# Designing a nanobody against a DUF2691 protein

The target is a DUF2691 domain-containing protein from Bacillaceae, possibly just one domain of it.

Target sequence: MIRGISFNIPNQYGSLLADILKPIDITKFNWHNTNEEAHIVIKRQLDKELFPETTNIMDGSALQNRITNNKYYVIFADLKAFPQGVRVHNIDTYKEFLDSECQLVLLIVDCVYTTIYCKNQEKLRLLYLNAQDNQFEDIQYITDENDERTRLSVW

Starting binder, a 123-residue nanobody: QVKLEESGGGSVQAGGSLRLSCAASGHISSFNAMGWFRQVPGKEREGVARIYLVVGSTWYADSVRDRFTISQDNAKNTVYLQMNSLKLEDTAIYYCTLRGRGRRWSAGEGLVWGQGTQVTVSS

Backbone model:
């Protein structure tokens, strides 16, 4: 069973979250957004935070607008997608992910190292192909047999 | 081991300028950013400026934006903090830091700290 994918994004600023999530209709979910470090970039300087500190649950339309319409630098990202009408809550392990209504987890560590877990197998394949189209490096499937991660968190 | 040496602190009149230097030595390949914090006695350390070494992006606290500039000299493994238009409230001990892979800027065990250099701004 395929759990997810991992790959390395380029260590640069841009709209990489939108590029990564292109195959996913972000607007159909509410997003738990925690443990992030990302900044809007203006004239090569890190400006305001990409995600306001007071907002840890974000409507999918708001998320899409923010990650598509800005240039930013992502150091850490921890985004978890829940269907609309479902209570958003903490997910810390793969078992908790499976036992919850959460559908997708996106983790970015140190500007580069990216992991996506997703319950929908067809969307996983599209995310993999999208990573290839973006020329991301070291693209791999995460399976029941090879997954060594103990936490679904950037820590 | 990684070591940081700060220099360039001292006393200056309000409106003046100072340039701080921080030289890193040792095995630094596992670090992705350098920065400056400052501390007024009796208060918590606060972030002042950061530079992400690979991409060269910089971050500044609102209180120093447009007055302070952080820059790097990769050949010397050194970062600089140019401080212009100094104010009385800029008086503090300034600490250089290195941030390791997978670590946050919050005060924690993953940062390497310099010994600090005093900056005093007088009227």
């Amino acid at each position: 069973m395929i759990r997810g994918i991992s790959f390395n994004i380029p260590n640069q600023y841009g709209s990489l979250l939108a590029d990564i999530l292109k195959p996913i209709d972000i607007t159909k979910f509410n997003w738990h957004n925690t443990n992030e470090e990302a900044h809007i970039v203006i004239k090569r300087q890190l400006d305001k935070e990409l995600f306001p500190e007071t907002t840890n649950i974000m409507d999918g339309s708001a998320l899409q607008n923010r990650i598509t319409n800005n240039k930013y630098y992502v150091i850490f990202a921890d985004l978890k997608a829940f269907p609309q009408g479902v209570r958003v809550h903490n997910i810390d392990t793969y078992k908790e992910f499976l036992d919850s209504e959460c559908q997708l987890v996106l983790l970015i560590v140190d500007c580069v190292y990216t992991t996506i877990y997703c319950k929908n197998q067809e969307k996983l394949r599209l995310l993999y192909l999208n990573a290839q189209d973006n020329q991301f490096e070291d693209i791999q499937y995460i399976t029941d047999e090879n997954d060594e991660r103990t936490r679904l968190s950037v820590w | 081991q990684v070591k940081l040496e700060e220099s360039g602190g001292g006393s200056v009149q309000a409106g003046g300028s100072l340039r701080l230097s921080c030289a890193a030595s040792g095995h630094i390949s596992s670090f992705n950013a350098m920065g400056w914090f400052r501390q007024v006695p009796g208060k918590e350390r606060e972030g002042v400026a950061r530079i992400y070494l690979v991409v060269g992006s910089t971050w500044y606290a609102d209180s120093v934006r447009d007055r302070f500039t952080i820059s790097q000299d990769n050949a010397k493994n050194t970062v600089y903090l140019q401080m212009n238009s100094l104010k009385l409230e800029d008086t503090a001990i300034y600490y250089c830091t290195l941030r390791g892979r997978g670590r946050r800027w919050s005060a924690g065990e993953g940062l390497v700290w310099g010994q600090g250099t005093q900056v005093t701004v007088s009227s």

The target's site combines strand residues (E37, V41, Q45, L46, Y73, I75, F76, Y113) with loop residues (N11, Q12, Y13, N35, E36, R44, D110, C111, V154, W155). Numbering runs sequentially along each chain and follows no antibody scheme.

All structures and binding effects here are computed, not measured in a laboratory. Each variant is made from, and compared with, the best design so far, called the reference. Mutations are always in the binder.

## R103→Y and A107→S

Problem: Both positions lie in CDR3. The starting design has no reliable pose, so their contacts are unknown. Would discarding this variant mean missing a better binder?

Solution: No, predicted binding declines. The pose remains uncertain, so contacts offer no explanation.

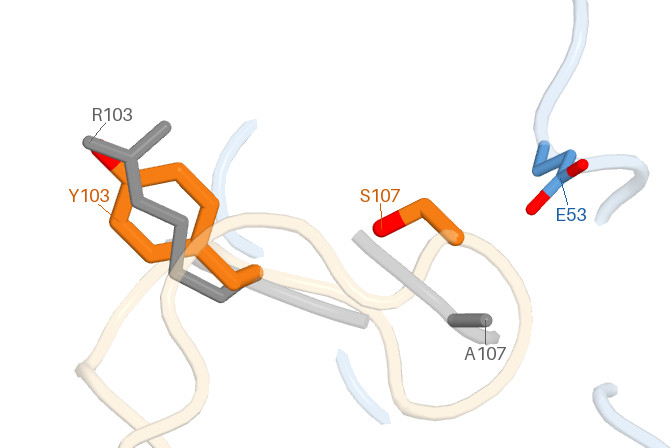
R103→Y and A107→S near target E53, with the old binder overlaid on the new pose (old side chains gray, new ones orange, target residues blue). Each close-up shows one of several predicted models, with close polar atoms joined by dashes; a bond that most other predictions lack is treated as absent in the text.

## S57→L and R101→K

Problem: S57 is in CDR2 and R101 in CDR3 of the still unplaced binder. Does this pair favour or disfavour binding?

Solution: It strongly favours predicted binding and becomes the reference. A credible pose emerges, with L57 nestled against target Y13, V41, R44, L46 and Y73, while K101 grazes target D110. Leucine probably fills a largely hydrophobic patch that small, polar serine cannot, though the mutations are not tested separately.

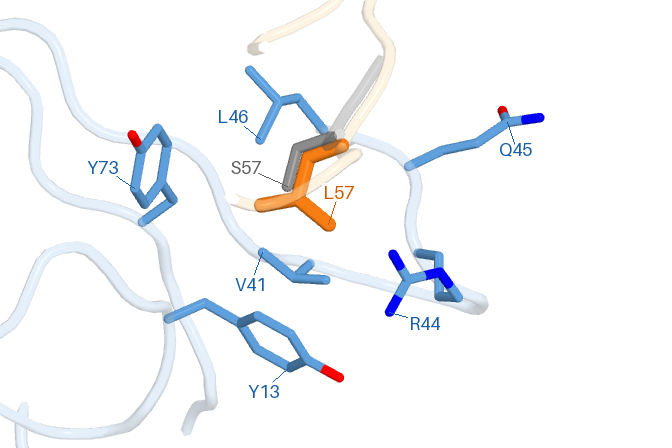
S57→L with target Y13, V41, R44, Q45, L46 and Y73.

## R103→Y

Problem: In the new reference, CDR3's R103 has no consistent target contact. What does tyrosine here do to binding?

Solution: Predicted binding is essentially unchanged, and the reference stays. Y103 only brushes target F76, D110 and W155, and binder R104 gains a hydrogen bond to the backbone of target E36. Position 103 seems peripheral.

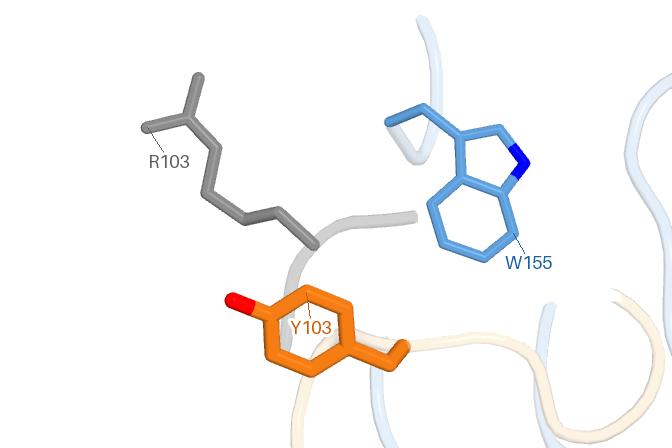
R103→Y with target W155, the old binder overlaid on the new pose.

## N32→L and A107→S

Problem: Neither N32 in CDR1 nor A107 in CDR3 touches the target steadily. How do these mutations affect the bound state?

Solution: The modelled bound state is stabilised, and both are carried forward. L32 rests against target D110, while S107 makes no lasting contact. The added packing is a plausible cause, but serine's share is unknown.

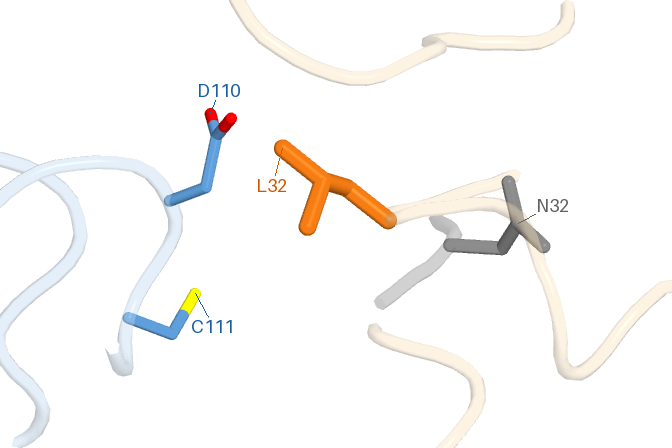
N32→L with target D110 and C111.

## L32→N and L57→S

Problem: L32 in CDR1 leans on target D110, and L57 in CDR2 on target Y13, V41, R44, L46 and Y73. How does a variant restoring both original residues fare?

Solution: It is predicted to fare far worse, losing any reliable pose, and is rejected. An earlier reference docked with N32 present, so losing L57 is probably the greater harm.

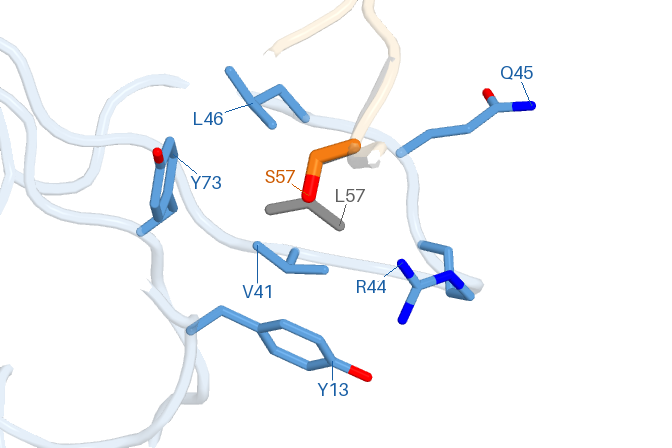
L57→S with target Y13, V41, R44, Q45, L46 and Y73, the variant overlaid on the earlier pose.

## G102→K and R103→N

Problem: In CDR3, G102's backbone hydrogen-bonds to target D110, and R103 now skims target F76. Should these mutations leave binding intact or change it?

Solution: Predicted binding stays about level, so the reference stands. K102 keeps the backbone bond, which needs no particular side chain, and N103 lightly touches target V109 and D110. Binder R104 loses its packing and hydrogen bond with target N35, at no evident net cost.

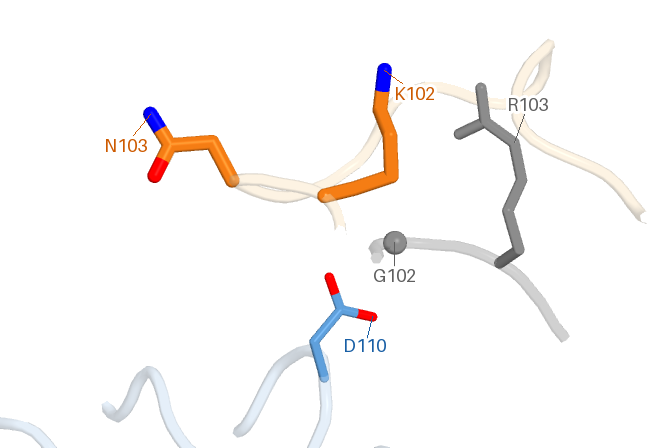
G102→K and R103→N with target D110, the old binder overlaid on the new pose.

## Y52→R and K101→M

Problem: CDR2's Y52 lies against target L46, Y73 and I75, and CDR3's K101 against target D110. Would skipping this variant forfeit a better binder?

Solution: No, predicted binding falls sharply. R52 meets the same residues, M101 contacts target D110 and Y113, and binder V54 leaves target N11. The pair puts a charge on a hydrophobic surface and removes one beside an aspartate, and either could be costly.

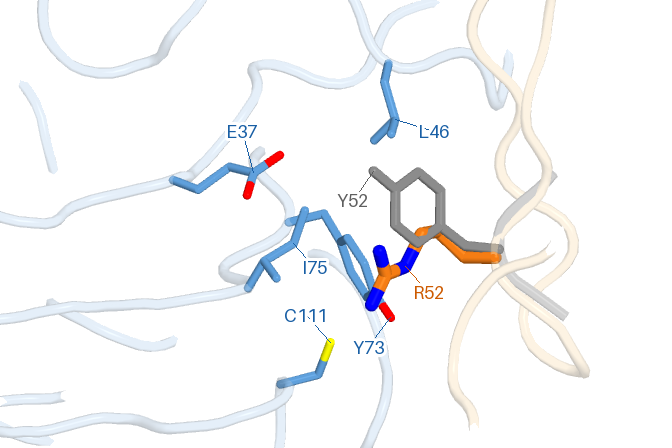
Y52→R with target E37, L46, Y73, I75 and C111.

## G56→D and L57→G

Problem: In CDR2, G56 grazes target R44, while L57 fills the patch around target Y13, V41 and L46. Do these mutations favour or disfavour binding?

Solution: They disfavour predicted binding and are dropped. D56 only skims target Y13 and R44, and G57 those residues and L46. Binder V55 and T58 lose backbone hydrogen bonds to target R44. Binder Y52 gains a hydrogen bond to target E37, and V55 packs against target Y13, but this apparently cannot replace the leucine and the backbone bonds.

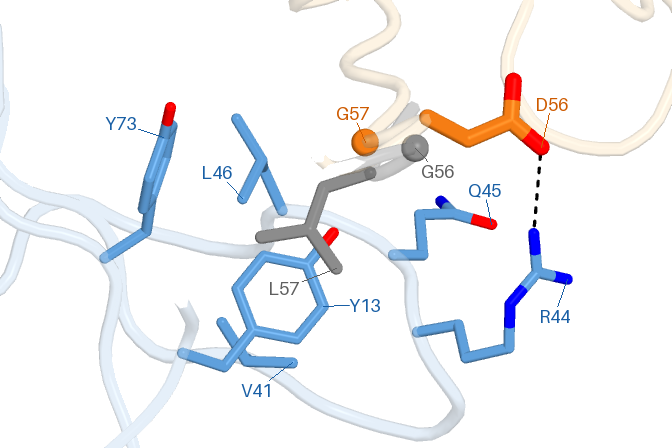
L57→G and G56→D with target Y13, V41, R44, Q45, L46 and Y73.

## G108→L

Problem: G108 in CDR3 makes no persistent target contact. What does leucine here do to binding?

Solution: It enhances predicted binding and joins the reference. L108 also stays clear of the target, so contacts do not explain the gain. Replacing flexible glycine might steady the loop.

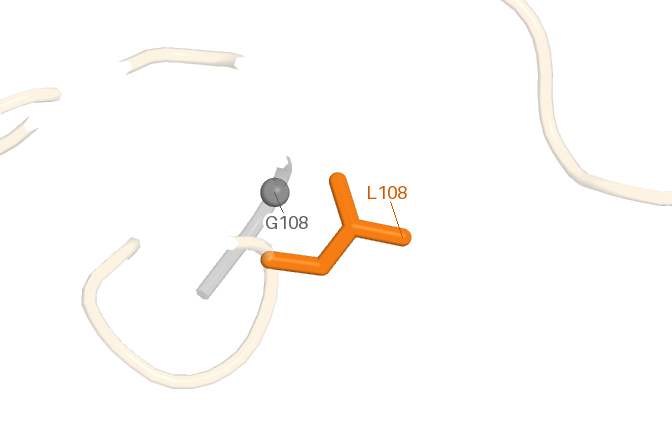
G108→L, with no target residue close enough to be drawn.

## V54→P

Problem: V54 in CDR2 sits against target N11. How does proline affect the bound state?

Solution: The modelled complex is destabilised, so valine stays. P54 scarcely reaches N11, perhaps because its ring constrains the loop and presents a different shape.

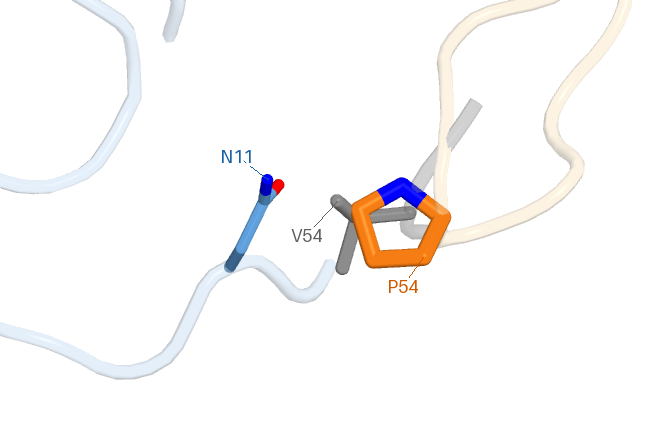
V54→P with target N11.

## L57→F

Problem: CDR2's L57 contacts target Y13, V41, R44, L46 and Y73. How does phenylalanine fare by comparison?

Solution: It fares far worse in the prediction and is rejected. F57 contacts target Q12, Y13, R44 and Y73, but misses V41 and L46. Binder V55 shifts from target Q12 to N11, which V54 leaves, and Y52 gains a hydrogen bond to target E37. Hydrophobicity alone seems insufficient: the flat ring probably cannot sit where branched leucine does.

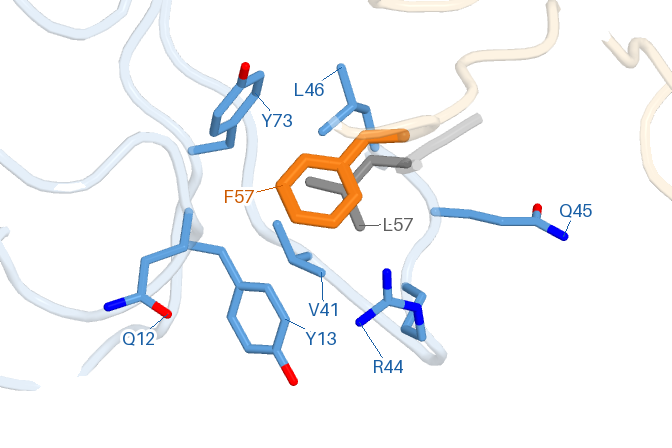
L57→F with target Q12, Y13, V41, R44, Q45, L46 and Y73.

## G102→I

Problem: CDR3's G102 binds target D110 through its backbone. Should isoleucine preserve binding or change it?

Solution: Predicted binding changes for the worse, and glycine stays. I102 keeps the hydrogen bond and adds packing on target W155, so contacts do not explain the loss. A bulky nonpolar group may sit poorly beside the aspartate.

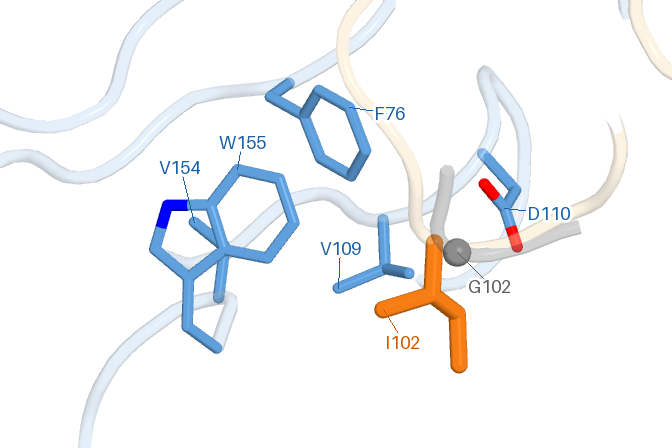
G102→I with target F76, V109, D110, V154 and W155.

## R104→L

Problem: R104 in CDR3 hydrogen-bonds to the backbone of target N35 and lies against target F76 and W155. Would omitting this variant mean missing a better binder?

Solution: No, predicted binding declines. L104 retains only the W155 contact. Arginine probably suits this spot because its long chain covers the aromatic rings while its tip donates a hydrogen bond.

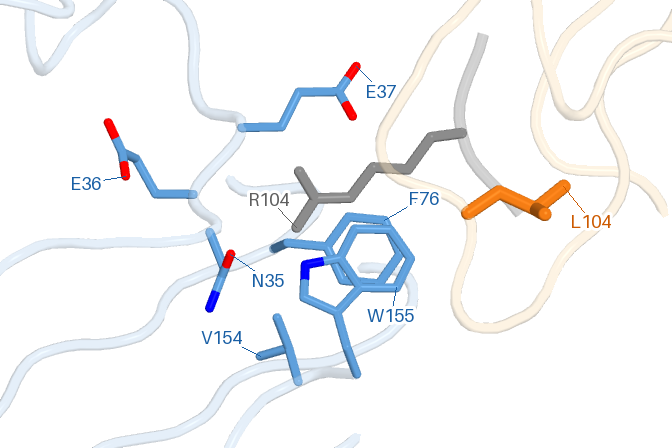
R104→L with target N35, E36, E37, F76, V154 and W155.

## G102→L

Problem: G102 in CDR3 offers target D110 only a backbone hydrogen bond. Does adding a leucine side chain favour or disfavour binding?

Solution: It disfavours predicted binding and is not kept. L102 preserves the bond and reaches target F76. As with isoleucine, extra contact brings no benefit, suggesting that nonpolar bulk is unwelcome here.

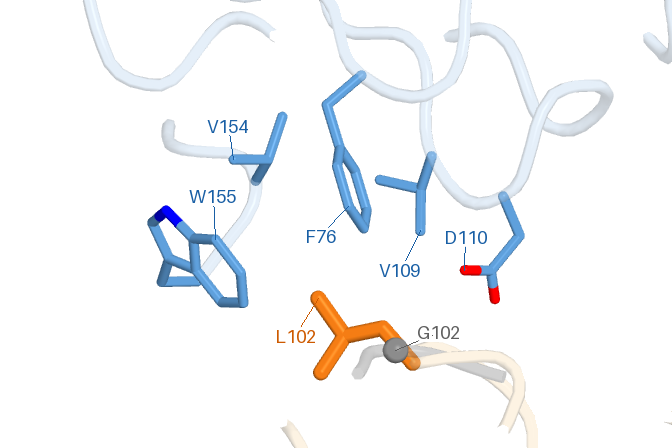
G102→L with target F76, V109, D110, V154 and W155.

## R99→I and R104→K

Problem: In CDR3, R99 forms a salt bridge with target E37, and R104 engages target N35, F76 and W155. What does this pair do to binding?

Solution: It impairs predicted binding and is discarded. I99 has no stable target contact, and binder R50 takes up a salt bridge with E37. K104 hydrogen-bonds to target E36's backbone and packs against E37, F76 and W155. These substitutes seem inferior, but neither mutation can be singled out.

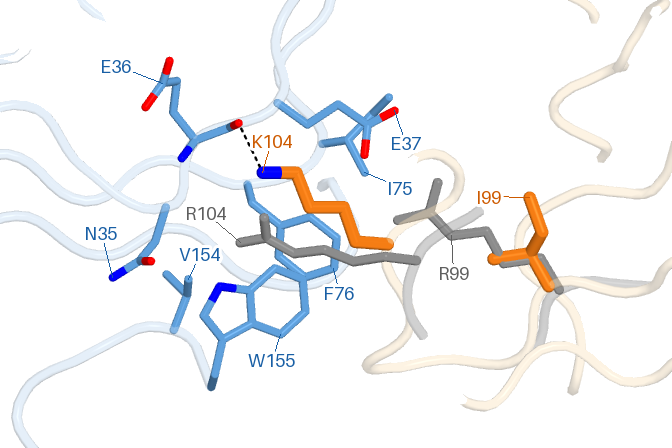
R104→K and R99→I with target N35, E36, E37, I75, F76, V154 and W155.

## T58→S and G102→E

Problem: CDR2's T58 pairs backbone to backbone with target R44 and L46, and CDR3's G102 bonds to target D110. How do these mutations affect the bound state?

Solution: They destabilise it in the model, and the reference stands. S58 pairs only with L46. Binder V55 and R65 lose hydrogen bonds to target R44 and Q45 respectively, though Y52 gains one to target E37. E102 keeps its backbone bond but brings negative charge near D110. Looser pairing, repulsion or both may be responsible.

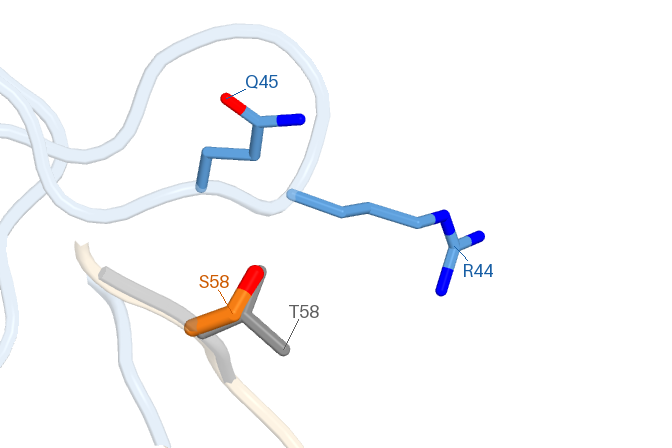
T58→S with target R44 and Q45.

## V54→L and W59→M

Problem: In CDR2, V54 contacts target N11 and W59 covers target L46. How does this variant fare against the reference?

Solution: It is predicted to fare much worse and is set aside. L54 only brushes N11, M59 contacts target H39 and L46, and binder R104 gains a hydrogen bond to target E36's backbone. A poorer fit at 54 or the loss of tryptophan's broad ring could explain the drop.

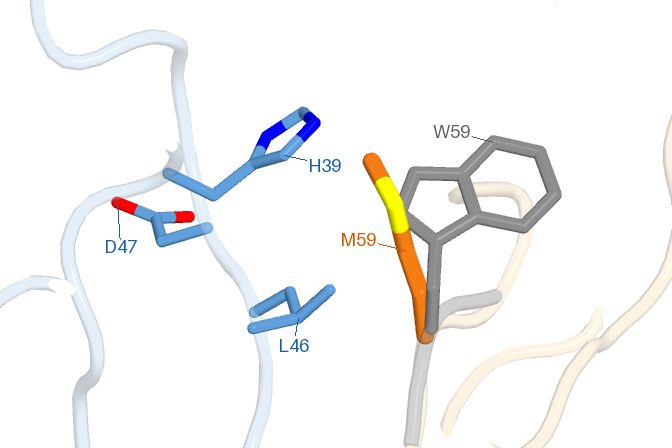
W59→M with target H39, L46 and D47.

## G102→N

Problem: G102 in CDR3 still hydrogen-bonds to target D110 through its backbone. Should asparagine leave binding intact or change it?

Solution: Predicted binding remains about the same, and glycine is retained. N102 keeps the bond. Together with the lysine variant, this suggests that polar, non-acidic side chains are tolerated here.

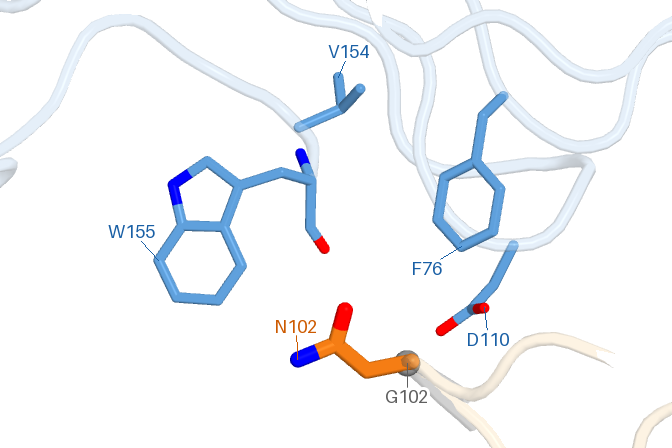
G102→N with target F76, D110, V154 and W155.

## The final design

The best design carries N32→L, S57→L, R101→K, A107→S and G108→L. It has a confidently modelled interface and is predicted to bind far better than the start.

Final sequence: QVKLEESGGGSVQAGGSLRLSCAASGHISSFLAMGWFRQVPGKEREGVARIYLVVGLTWYADSVRDRFTISQDNAKNTVYLQMNSLKLEDTAIYYCTLRGKGRRWSSLEGLVWGQGTQVTVSS

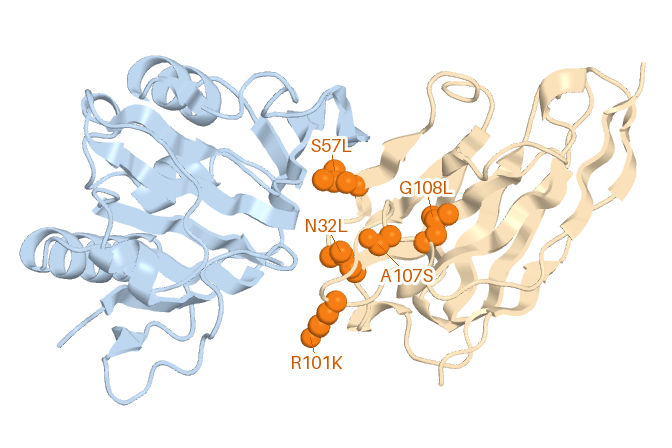
The final complex, with the target pale blue, the binder pale orange and side chains that differ from the start as orange spheres.

## What this target wants

The predictions favour a closely fitted, hydrophobic CDR2. Leucine at 57 fills the patch formed by target Y13, V41, R44, L46 and Y73, supported by aromatic Y52 and W59 and by valine at 54. The backbones of V55 and T58 bond to the target's R44–L46 stretch, while framework Y60 and R65 engage target Q45.

In CDR3, the predictions favour positive side chains: R99 at target E37, K101 beside D110, and R104 across F76 and W155 to the N35 backbone. Position 102 supplies a backbone bond to D110 and accepts glycine or asparagine, while 103 seems permissive. L32 adds packing on D110, and L108 helps without touching the target.

The models argue against phenylalanine or very small residues at 57, proline at 54, leucine at 104, and bulky aliphatic or possibly acidic residues at 102. The preferences at 32, 52, 58, 59, 99 and 101 are less certain, because those positions change only in pairs.